The starting design is a nanobody modelled against the MarR regulatory protein of Mycolicibacterium brisbanense. Its CDR loops and part of its framework lie across the target's helices, with CDR2 also reaching the C-terminal tail.

Target sequence: MGASVEVVGPLLDYLARRLRAELEAELMPLGLKARHMIALTVLREFGERGQSDLGHALGVDATTTVALLNDLESLRLVERRHSPQDRRRHTVVITAAERRLQDCEAIVASLECRMFDIDTGQRSQLRALSVQCAAGAADGPQAPMVTPLAGTPN

Starting nanobody: QVQLVESGGGLVQPGGSLRLSCAASGSSFYGLGMGWYRQAPGKQRELVAHINIDGYTLYADSVKGRFTISRDNAKNTVYLQMNSLKPEDTAVYYCNESPLYFLGFGVGPPSRYDSWGQGTQVTVSS

Structure prediction before any mutation:
């Protein structure tokens, strides 16, 4: 290749892995993983949900869903209840999690500032280019679906 | 600065359909997750539909099966197809970033989360 093309893929991969690692490290003192934060956010935004529906929203199987909910119940952030209509099903209800979610959101905001220590104009341009590239990749025929919220295995 | 312009609302009878549109103006397009919210008189604004950049969707139980969110990234536009409308769907509908996106972060930037369009009124009555 004569004229070099400045590659960005490895840099983006490094930044993504670093961001995930930093988030997990900062959530650990709260007793939380990123998937817990996502689950609580879904419950806050959409209200109580069936256990299987929550697993689908998180992109995880039933065994992983149970493990996540065991963790959240032990932290007293959710409750599982039998459905009145079908006692074989459980519904998941968020409880006193608002302060914990606010702490998680503050961590995310802090990480954003540290990882991307660039000015407002540069940040806006980086965001626009990133969305443009993501949009182009997502619009192809039979483009693979990136499982939302799938993140790093934990 | 990005401004979000909602359109497509109107007055319909129960069982009717409407298609809402949300267009961005400015230099940046939507975040990786976009949502439709609604606010009925005297109630808090609620998220009713979510879509991420690659097309994955989530819905509030009250609209599941009746509403379909979609996005056209080339046109910088997000849509909400509303079918089988009920009087309880009456509200002002807004689009904005959704706190559910695929990197596991719960919320978008505060400035975009605090900046709302005028919305588009949907009224379902006989």
């Amino acid at each position: 290749m004569g004229a070099s093309v400045e590659v960005v893929g490895p840099l983006l991969d490094y930044l993504a892995r670093r961001l995930r690692a930093e988030l997990e490290a900062e959530l650990m003192p709260l007793g939380l993983k990123a998937r817990h934060m996502i689950a609580l956010t879904v419950l806050r935004e959409f209200g109580e949900r069936g256990q299987s529906d929550l697993g689908h929203a998180l992109g995880v199987d039933a065994t992983t869903t149970v493990a996540l909910l065991n963790d959240l119940e032990s932290l007293r952030l959710v409750e599982r209840r039998h459905s009145p209509q079908d006692r074989r099903r459980h519904t998941v209800v968020i409880t006193a999690a608002e302060r914990r979610l606010q702490d998680c959101e503050a961590i995310v905001a802090s990480l954003e500032c540290r990882m991307f220590d660039i000015d407002t104009g540069q940040r806006s341009q980086l965001r626009a280019l990133s969305v443009q590239c993501a949009a182009g990749a997502a619009d192809g025929p039979q483009a693979p679906m990136v499982t939302p919220l799938a993140g790093t295995p934990n | 600065q990005v401004q979000l312009v909602e359109s497509g609302g109107g007055l319909v009878q129960p069982g009717g359909s409407l298609r809402l549109s949300c267009a961005a103006s400015g230099s940046s397009f939507y975040g990786l997750g976009m949502g439709w919210y609604r606010q009925a008189p005297g109630k808090q604004r609620e998220l009713v539909a979510h879509i991420n950049i690659d097309g994955y969707t989530l819905y509030a139980d009250s609209v599941k099966g009746r509403f379909t969110i979609s996005r056209d990234n080339a046109k910088n536009t997000v849509y909400l197809q509303m079918n089988s409308l009920k009087p309880e769907d009456t509200a002002v509908y807004y689009c904005n970033e959704s706190p559910l996106y695929f990197l596991g972060f719960g919320v978008g930037p505060p400035s975009r989360y605090d900046s709302w369009g005028q919305g588009t009124q949907v009224t379902v009555s006989s």

All structures and binding effects described here are predicted by computer, with none measured in a laboratory. Numbering is sequential along each chain, not by an antibody scheme.

Binder Leu47, Leu58, Ala60 and Leu100 gather around target Phe46, while binder Phe105 rests on target Leu19 and Leu23. Salt bridges join binder Asp61 to target Arg49 and binder Glu97 to target Arg127. Each candidate is built from and compared with the parent sequence, the best design up to that point.

## Candidate 1: Ser28Glu + Pro99Glu + Arg112Leu

Binder Ser28 grazes target Ala128, Pro99 rests on target Thr41 and Glu45, and Arg112 lies near the likewise positive target Arg127. The candidate ranks worse. Glu28 only brushes target Arg127, and neither Glu99 nor Leu112 holds a contact. Placing an acid near target Glu45 may cost more than relieving the arginine repulsion gains.

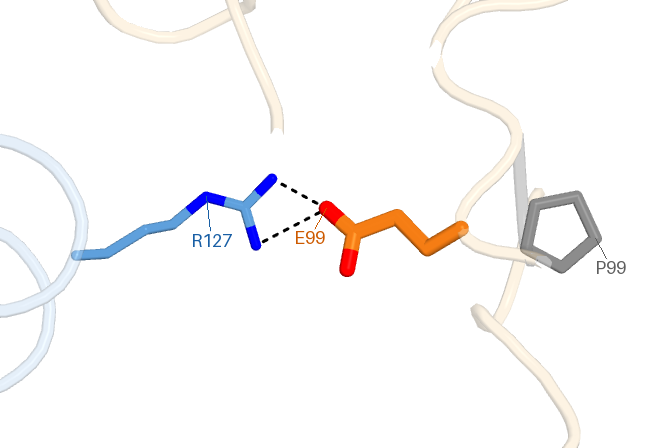
Pro99Glu with the old binder overlaid on the new pose, showing the old side chain in gray, the new in orange and target Arg127 in blue. Throughout, dashed lines are the polar contacts of just the one model drawn; the description keeps to bonds found in a majority of the models.

## Candidate 2: Phe29Gln + Tyr30Phe

In CDR1, Phe29 leans on target Val131, which Tyr30 just reaches. The result is a predicted gain, and this becomes the parent sequence. Gln29 skims target Arg127, Ala128, Val131 and Gln132, while Phe30 still grazes Val131. Farther away, binder Asp54 gains a hydrogen bond to target Thr147, and binder Tyr56 settles against target Val146 and Leu149. This closer hold on the tail may explain the gain, though neither replacement can be credited alone.

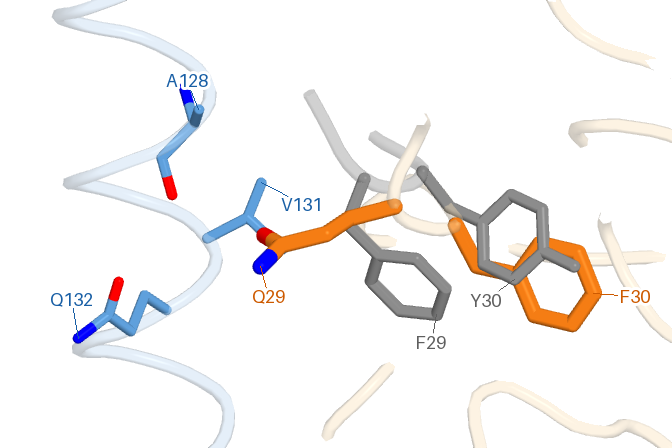
Phe29Gln + Tyr30Phe beside target Ala128, Val131 and Gln132.

## Candidate 3: Tyr56Asn + Tyr59Leu + Pro109Asp

Binder Tyr56 lines the target tail from Val146 to Leu149 and hydrogen-bonds to the backbone of target Ala57. Tyr59 bonds through its backbone to target Arg49, and Pro109 meets target Glu105. This set is inferior by the score. Leu59 keeps the backbone bond, but the pose moves, Asn56 merely brushes target Met145 and Asp109 disengages. Asparagine probably offers too little surface to replace the ring.

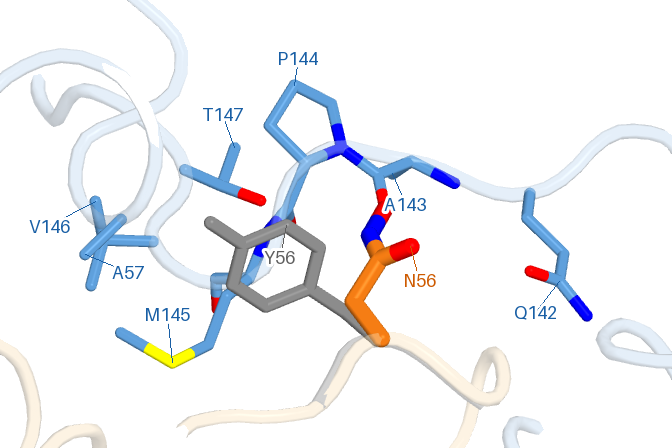
Tyr56Asn with target Ala57 and the stretch from Gln142 to Thr147.

## Candidate 4: Tyr59Asp + Leu100Tyr + Leu103Phe

Binder Leu100 nestles among target Thr41, Val42, Phe46 and Leu149, the last also grazed by Leu103. Tyr59 has its backbone bond to target Arg49. The replacements are expected to reduce affinity. Asp59 retains the bond and Phe103 reaches target Arg20, Gly151 and Thr152, but Tyr100 has no stable partner. The added packing apparently cannot make up for vacating a largely nonpolar site.

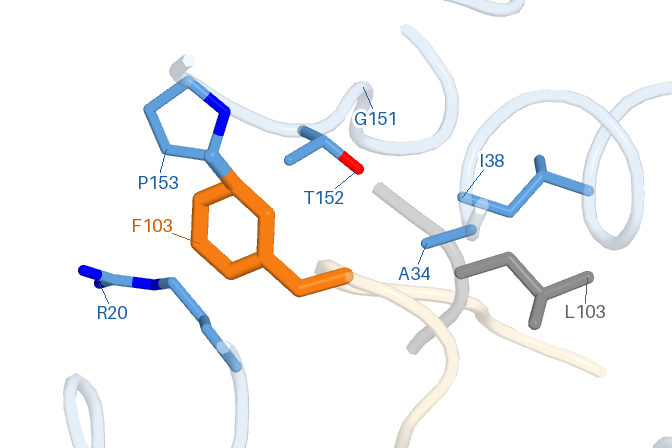
Leu103Phe near target Arg20, Gly151 and Thr152, with the old binder overlaid on the new pose.

## Candidate 5: Gln29Phe + Asn52Leu

Binder Gln29 skims the target helix around Val131, and Asn52 lightly touches target Thr147 and Leu149. A predicted loss follows. Phe29 grazes target Arg127, Leu52 grazes target Thr147 and Pro148, and binder Asp54 loses its hydrogen bonds to Thr147. Either replacement could be unsettling the tail.

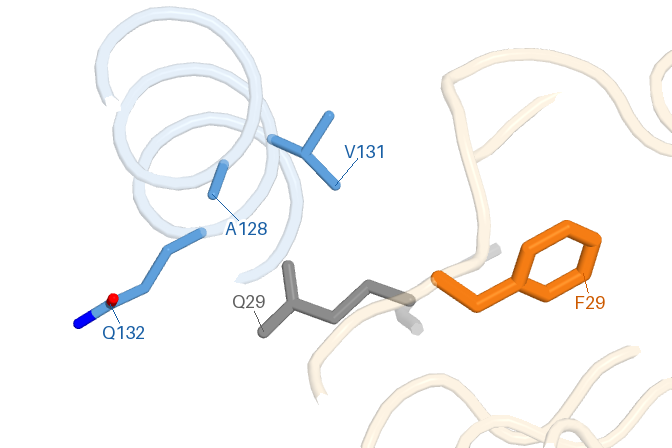
Gln29Phe beside target Ala128, Val131 and Gln132.

## Candidate 6: Asp54Asn + Tyr56Gly + Val107Gly

Binder Asp54 touches target Val146 and hydrogen-bonds to target Thr147, Tyr56 lines the same stretch, and Val107 brushes target Val108. The ranking is about level, so the parent sequence stays. In a shifted pose, Asn54 bonds to the backbone of target Asp139, Gly140 and Pro144, and Gly56 to that of Gly140. Gly107 grazes target Met37 and Ile38. The new backbone bonds plausibly offset the missing ring.

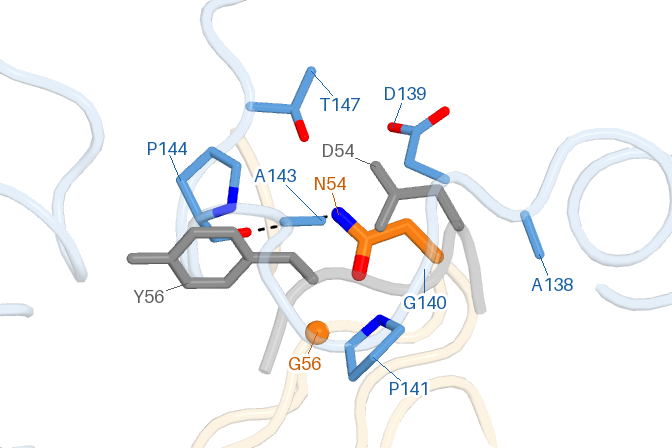
Asp54Asn + Tyr56Gly with target Asp139, Gly140, Pro144 and Thr147.

## Candidate 7: Ile53Pro + Leu100Phe

Binder Ile53 sits against target Ala134 and Ala135, and Leu100 occupies the site by target Val42 and Phe46. The pair ranks far worse. Phe100 still fills that site, but Pro53 only skims target Ala138, the pose moves and binder Tyr56 loses much of the tail. Proline distorting CDR2 is the likelier cause, although it is not tested alone.

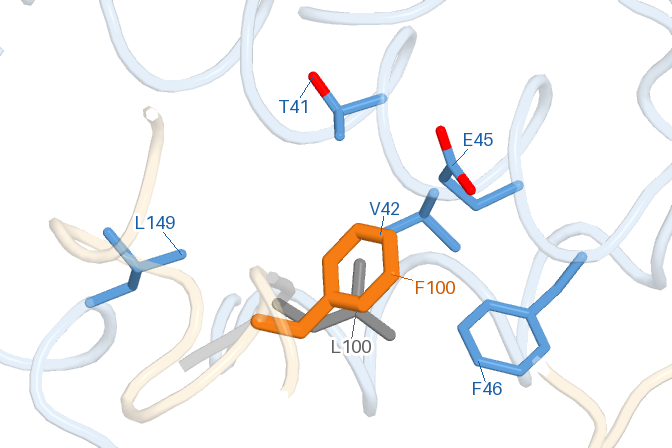
Leu100Phe among target Thr41, Val42, Glu45, Phe46 and Leu149.

## Candidate 8: Phe105Met + Val107Leu

Binder Phe105 lies on target Leu19 and Arg20, while Val107 just reaches target Val108. Predicted affinity is essentially unchanged, and the parent sequence is retained. Met105 contacts target Leu19 and Val108, and Leu107 finds no lasting partner. A flexible hydrophobic side chain seems able to stand in for the ring here.

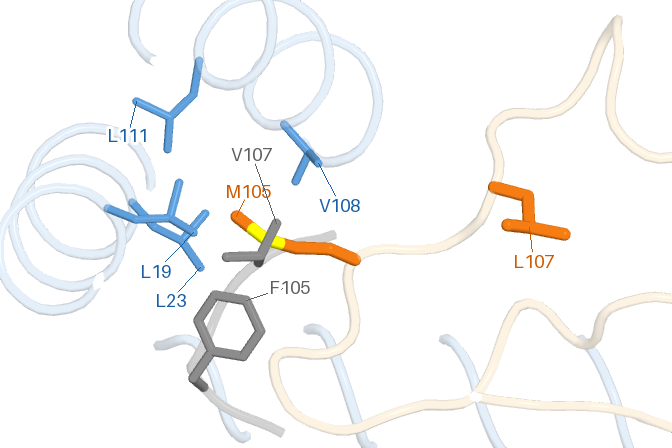
Phe105Met + Val107Leu near target Leu19, Leu23, Val108 and Leu111, with the old binder overlaid on the new pose.

## Candidate 9: Leu100Phe + Gly106Arg + Gly108Leu

Binder Leu100 adjoins target Phe46, while Gly106 and Gly108 graze target Leu23 and Val108, respectively. The predicted loss is large. The binder repositions, Phe100 holds no contact, Arg106 approaches the positive target Arg44 and Leu108 brushes target Arg127. Since Phe100 fits in candidate 7, charge repulsion or lost glycine flexibility is the more probable trouble.

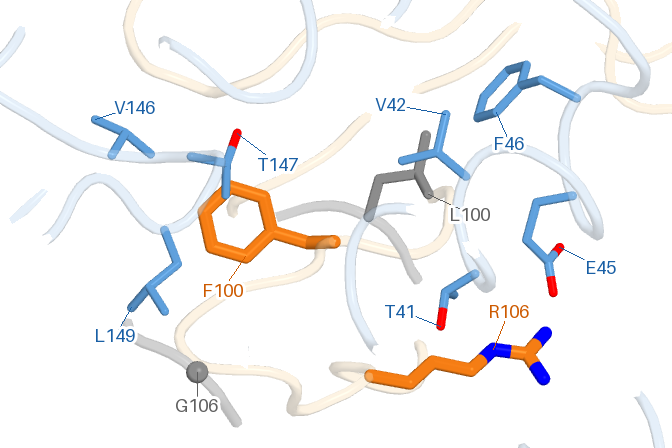
Leu100Phe + Gly106Arg with target Thr41, Val42, Glu45, Phe46 and Leu149.

## Candidate 10: Leu58Trp + Phe105Tyr

Binder Leu58 tucks between target Val42, Phe46 and Ala57, and Phe105 covers target Leu19 and Arg20. This candidate is far inferior by the score. Trp58 lies on target Phe46 and Arg49 in an altered pose, while Tyr105 only skims target Arg20, Leu23 and Leu149. Tryptophan may be too bulky, and the tyrosine hydroxyl may suit the leucine patch poorly.

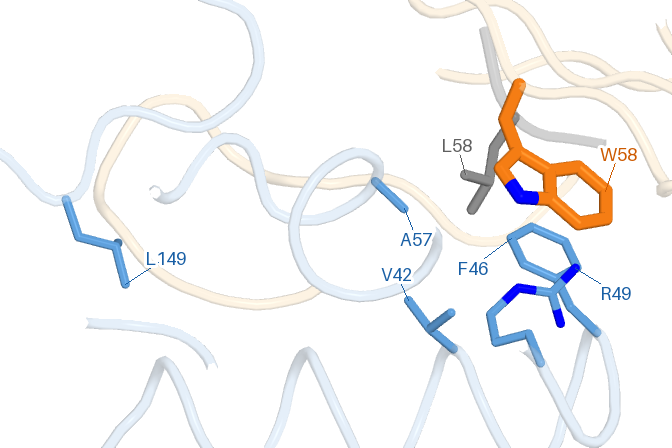
Leu58Trp with target Val42, Phe46, Arg49, Ala57 and Leu149.

## Candidate 11: Leu58Phe + Gly108Ile

Binder Leu58 again starts against target Val42, Phe46 and Ala57, with Gly108 brushing target Val108. The combination ranks worse. Phe58 keeps leucine's partners and adds target Arg49 and Leu149, whereas Ile108 makes no lasting contact. The contacts do not explain the loss.

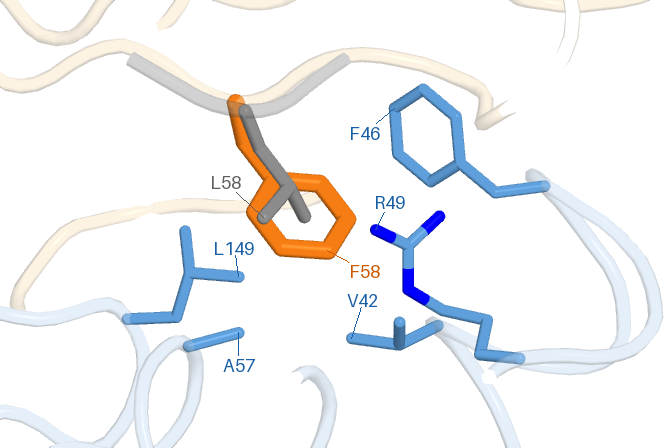
Leu58Phe among target Val42, Phe46, Arg49, Ala57 and Leu149.

## Candidate 12: Leu32Ala + Leu58Ala

Binder Leu32 rests on target Val131, and Leu58 spans target Val42, Phe46 and Ala57. Shortening both is expected to reduce affinity greatly. Ala32 loses touch, Ala58 retains only target Phe46, and the pose changes, shedding tail contacts. Lost hydrophobic packing at either or both sites is the likely reason.

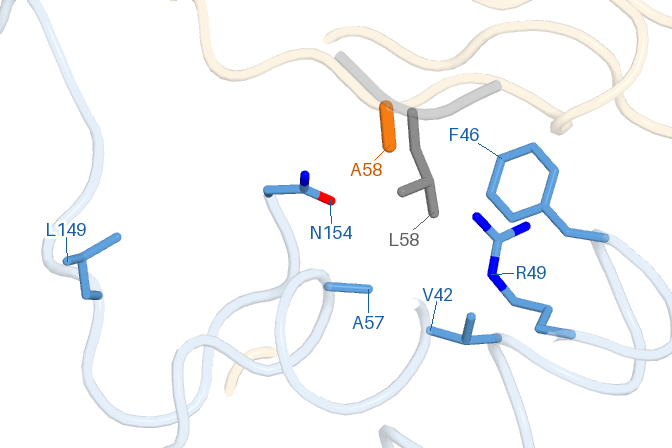
Leu58Ala with target Val42, Phe46, Arg49 and Ala57.

## Candidate 13: Gln29Phe + Tyr56Gly + Phe102Arg

Binder Gln29 skims the helix around target Val131, Tyr56 supports the target tail, and Phe102 has no regular partner. The outcome is a predicted loss. Phe29 settles on target Val131 and Ala135, but Gly56 only grazes target Met145 and Val146, and Arg102 brushes target Leu149. Removing the ring probably hurts here because the compensating backbone bonds of candidate 6 are absent.

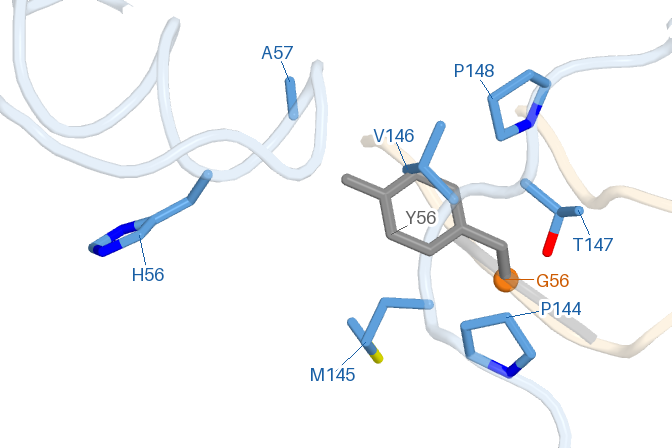
Tyr56Gly with target His56, Ala57 and the stretch from Pro144 to Pro148.

## Candidate 14: Leu100Gln + Gly104Leu

Binder Leu100 fills the site by target Val42 and Phe46, and Gly104 shares a backbone hydrogen bond with target Leu149. The pair is inferior by the score. Leu104 meets target Leu19, Leu23 and Leu149, but Gln100 disengages, the pose moves and binder Asp54 loses its bonds to target Thr147. Glutamine is probably too polar for its site.

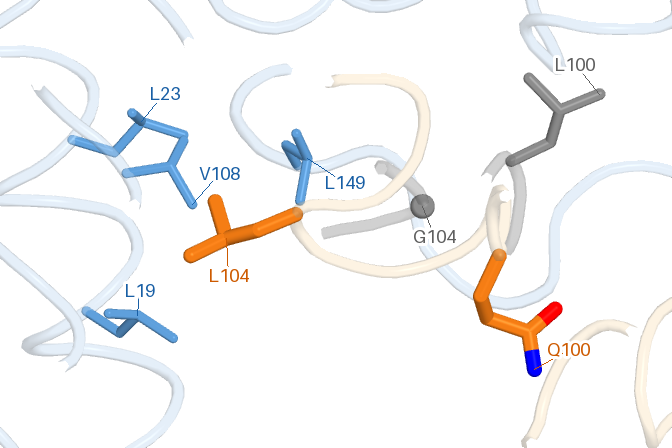
Leu100Gln + Gly104Leu with target Leu19, Leu23, Val108 and Leu149, the old binder overlaid on the new pose.

## Candidate 15: Tyr56Lys + Gly106Lys + Gly108Ala

Binder Tyr56 bridges target Ala57 and the tail, while the glycines lightly touch target Leu23 and Val108. The candidate ranks much worse. Lys56 and Ala108 hold no contacts, Lys106 brushes target Val108, and binder Asp54 lets go of target Val146 and Thr147. Lysine seems a poor substitute for a flat ring, though the glycine replacements may contribute.

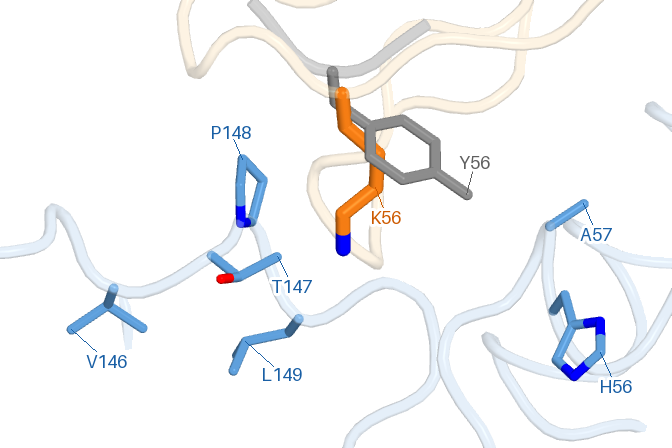
Tyr56Lys with target His56, Ala57 and Val146 through Leu149.

## Candidate 16: Leu100Pro + Gly104Ser + Gly106Lys

Binder Leu100 contacts target Thr41, Val42, Phe46 and Leu149, Gly104 bonds to that leucine's backbone, and Gly106 grazes target Leu23. These replacements are expected to reduce affinity. Pro100 moves to target Ile38 as the binder resettles, and neither Ser104 nor Lys106 stays in contact. A less flexible CDR3 may no longer fit its former site.

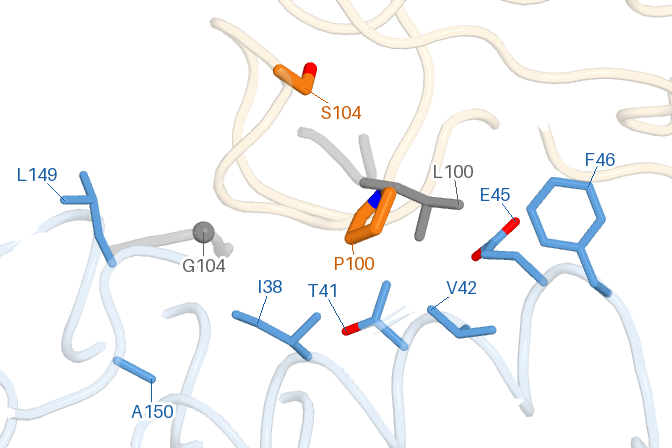
Leu100Pro + Gly104Ser with target Ile38, Thr41, Val42, Phe46 and Leu149.

## Candidate 17: Tyr56Phe + Leu100Phe + Pro109His

Binder Tyr56 lines the tail and bonds to target Ala57, Leu100 sits by target Val42 and Phe46, and Pro109 rests on target Glu105. The candidate is superior by the score, and all its replacements are kept. Phe56 trades the hydrogen bond for packing against target Ala57 and still holds the tail. Phe100 keeps leucine's partners and adds target Glu45, while His109 grazes target Arg44 and Glu105. New hydrogen bonds link binder Asn52 to the backbone of target Thr147 and binder Asn73 to target Asp139. Fuller aromatic packing may be responsible, but no replacement is isolated.

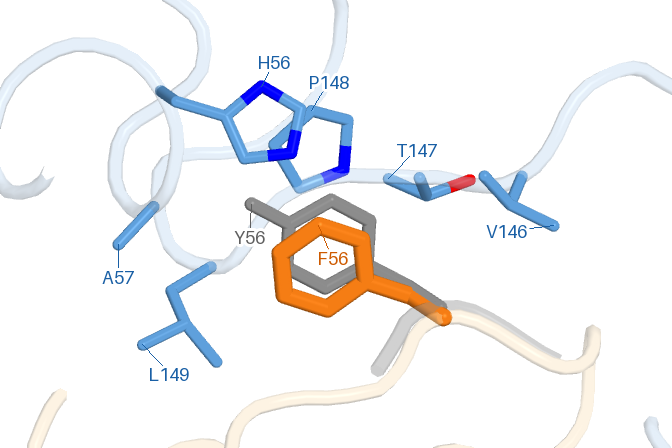
Tyr56Phe with target His56, Ala57 and Val146 through Leu149.

## The resulting design and its lessons

Candidate 17 is the best overall, carrying Phe29Gln + Tyr30Phe + Tyr56Phe + Leu100Phe + Pro109His. It ranks far better than the starting design, and its interface is predicted with confidence.

Final nanobody: QVQLVESGGGLVQPGGSLRLSCAASGSSQFGLGMGWYRQAPGKQRELVAHINIDGFTLYADSVKGRFTISRDNAKNTVYLQMNSLKPEDTAVYYCNESPFYFLGFGVGHPSRYDSWGQGTQVTVSS

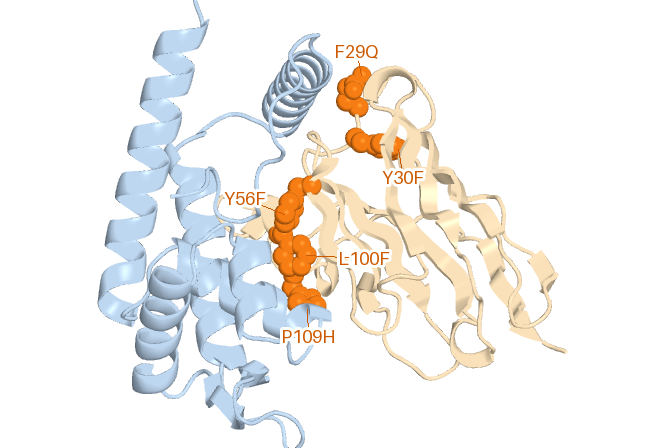
The whole final complex, with the target in pale blue, the binder in pale orange and side chains that differ from the start as orange spheres.

The predictions favor a hydrophobic center that engages both the target's Val42 and Phe46 patch and its tail from Val146 to Leu149. On the binder, that means an aromatic ring at 56, leucine at 58, and phenylalanine or leucine at 100. Around this center, the best model has binder Asn52 and Asp54 hydrogen-bonding to target Thr147, binder Ile53 on target Ala134 and Ala135, and binder Asp61 and Glu97 paired with target Arg49 and Arg127. Binder Gln29 and Phe30 are favored as a pair, and position 105 accepts phenylalanine or methionine against target Leu19.

Because the replacements come in groups, the cautions are inferences. The predictions argue against proline at binder position 53, larger or smaller residues at 58, polar residues or proline at 100, and replacing the glycines at 104, 106 and 108. They also favor keeping the ring at 56 unless other contacts take over its hold on the target's tail.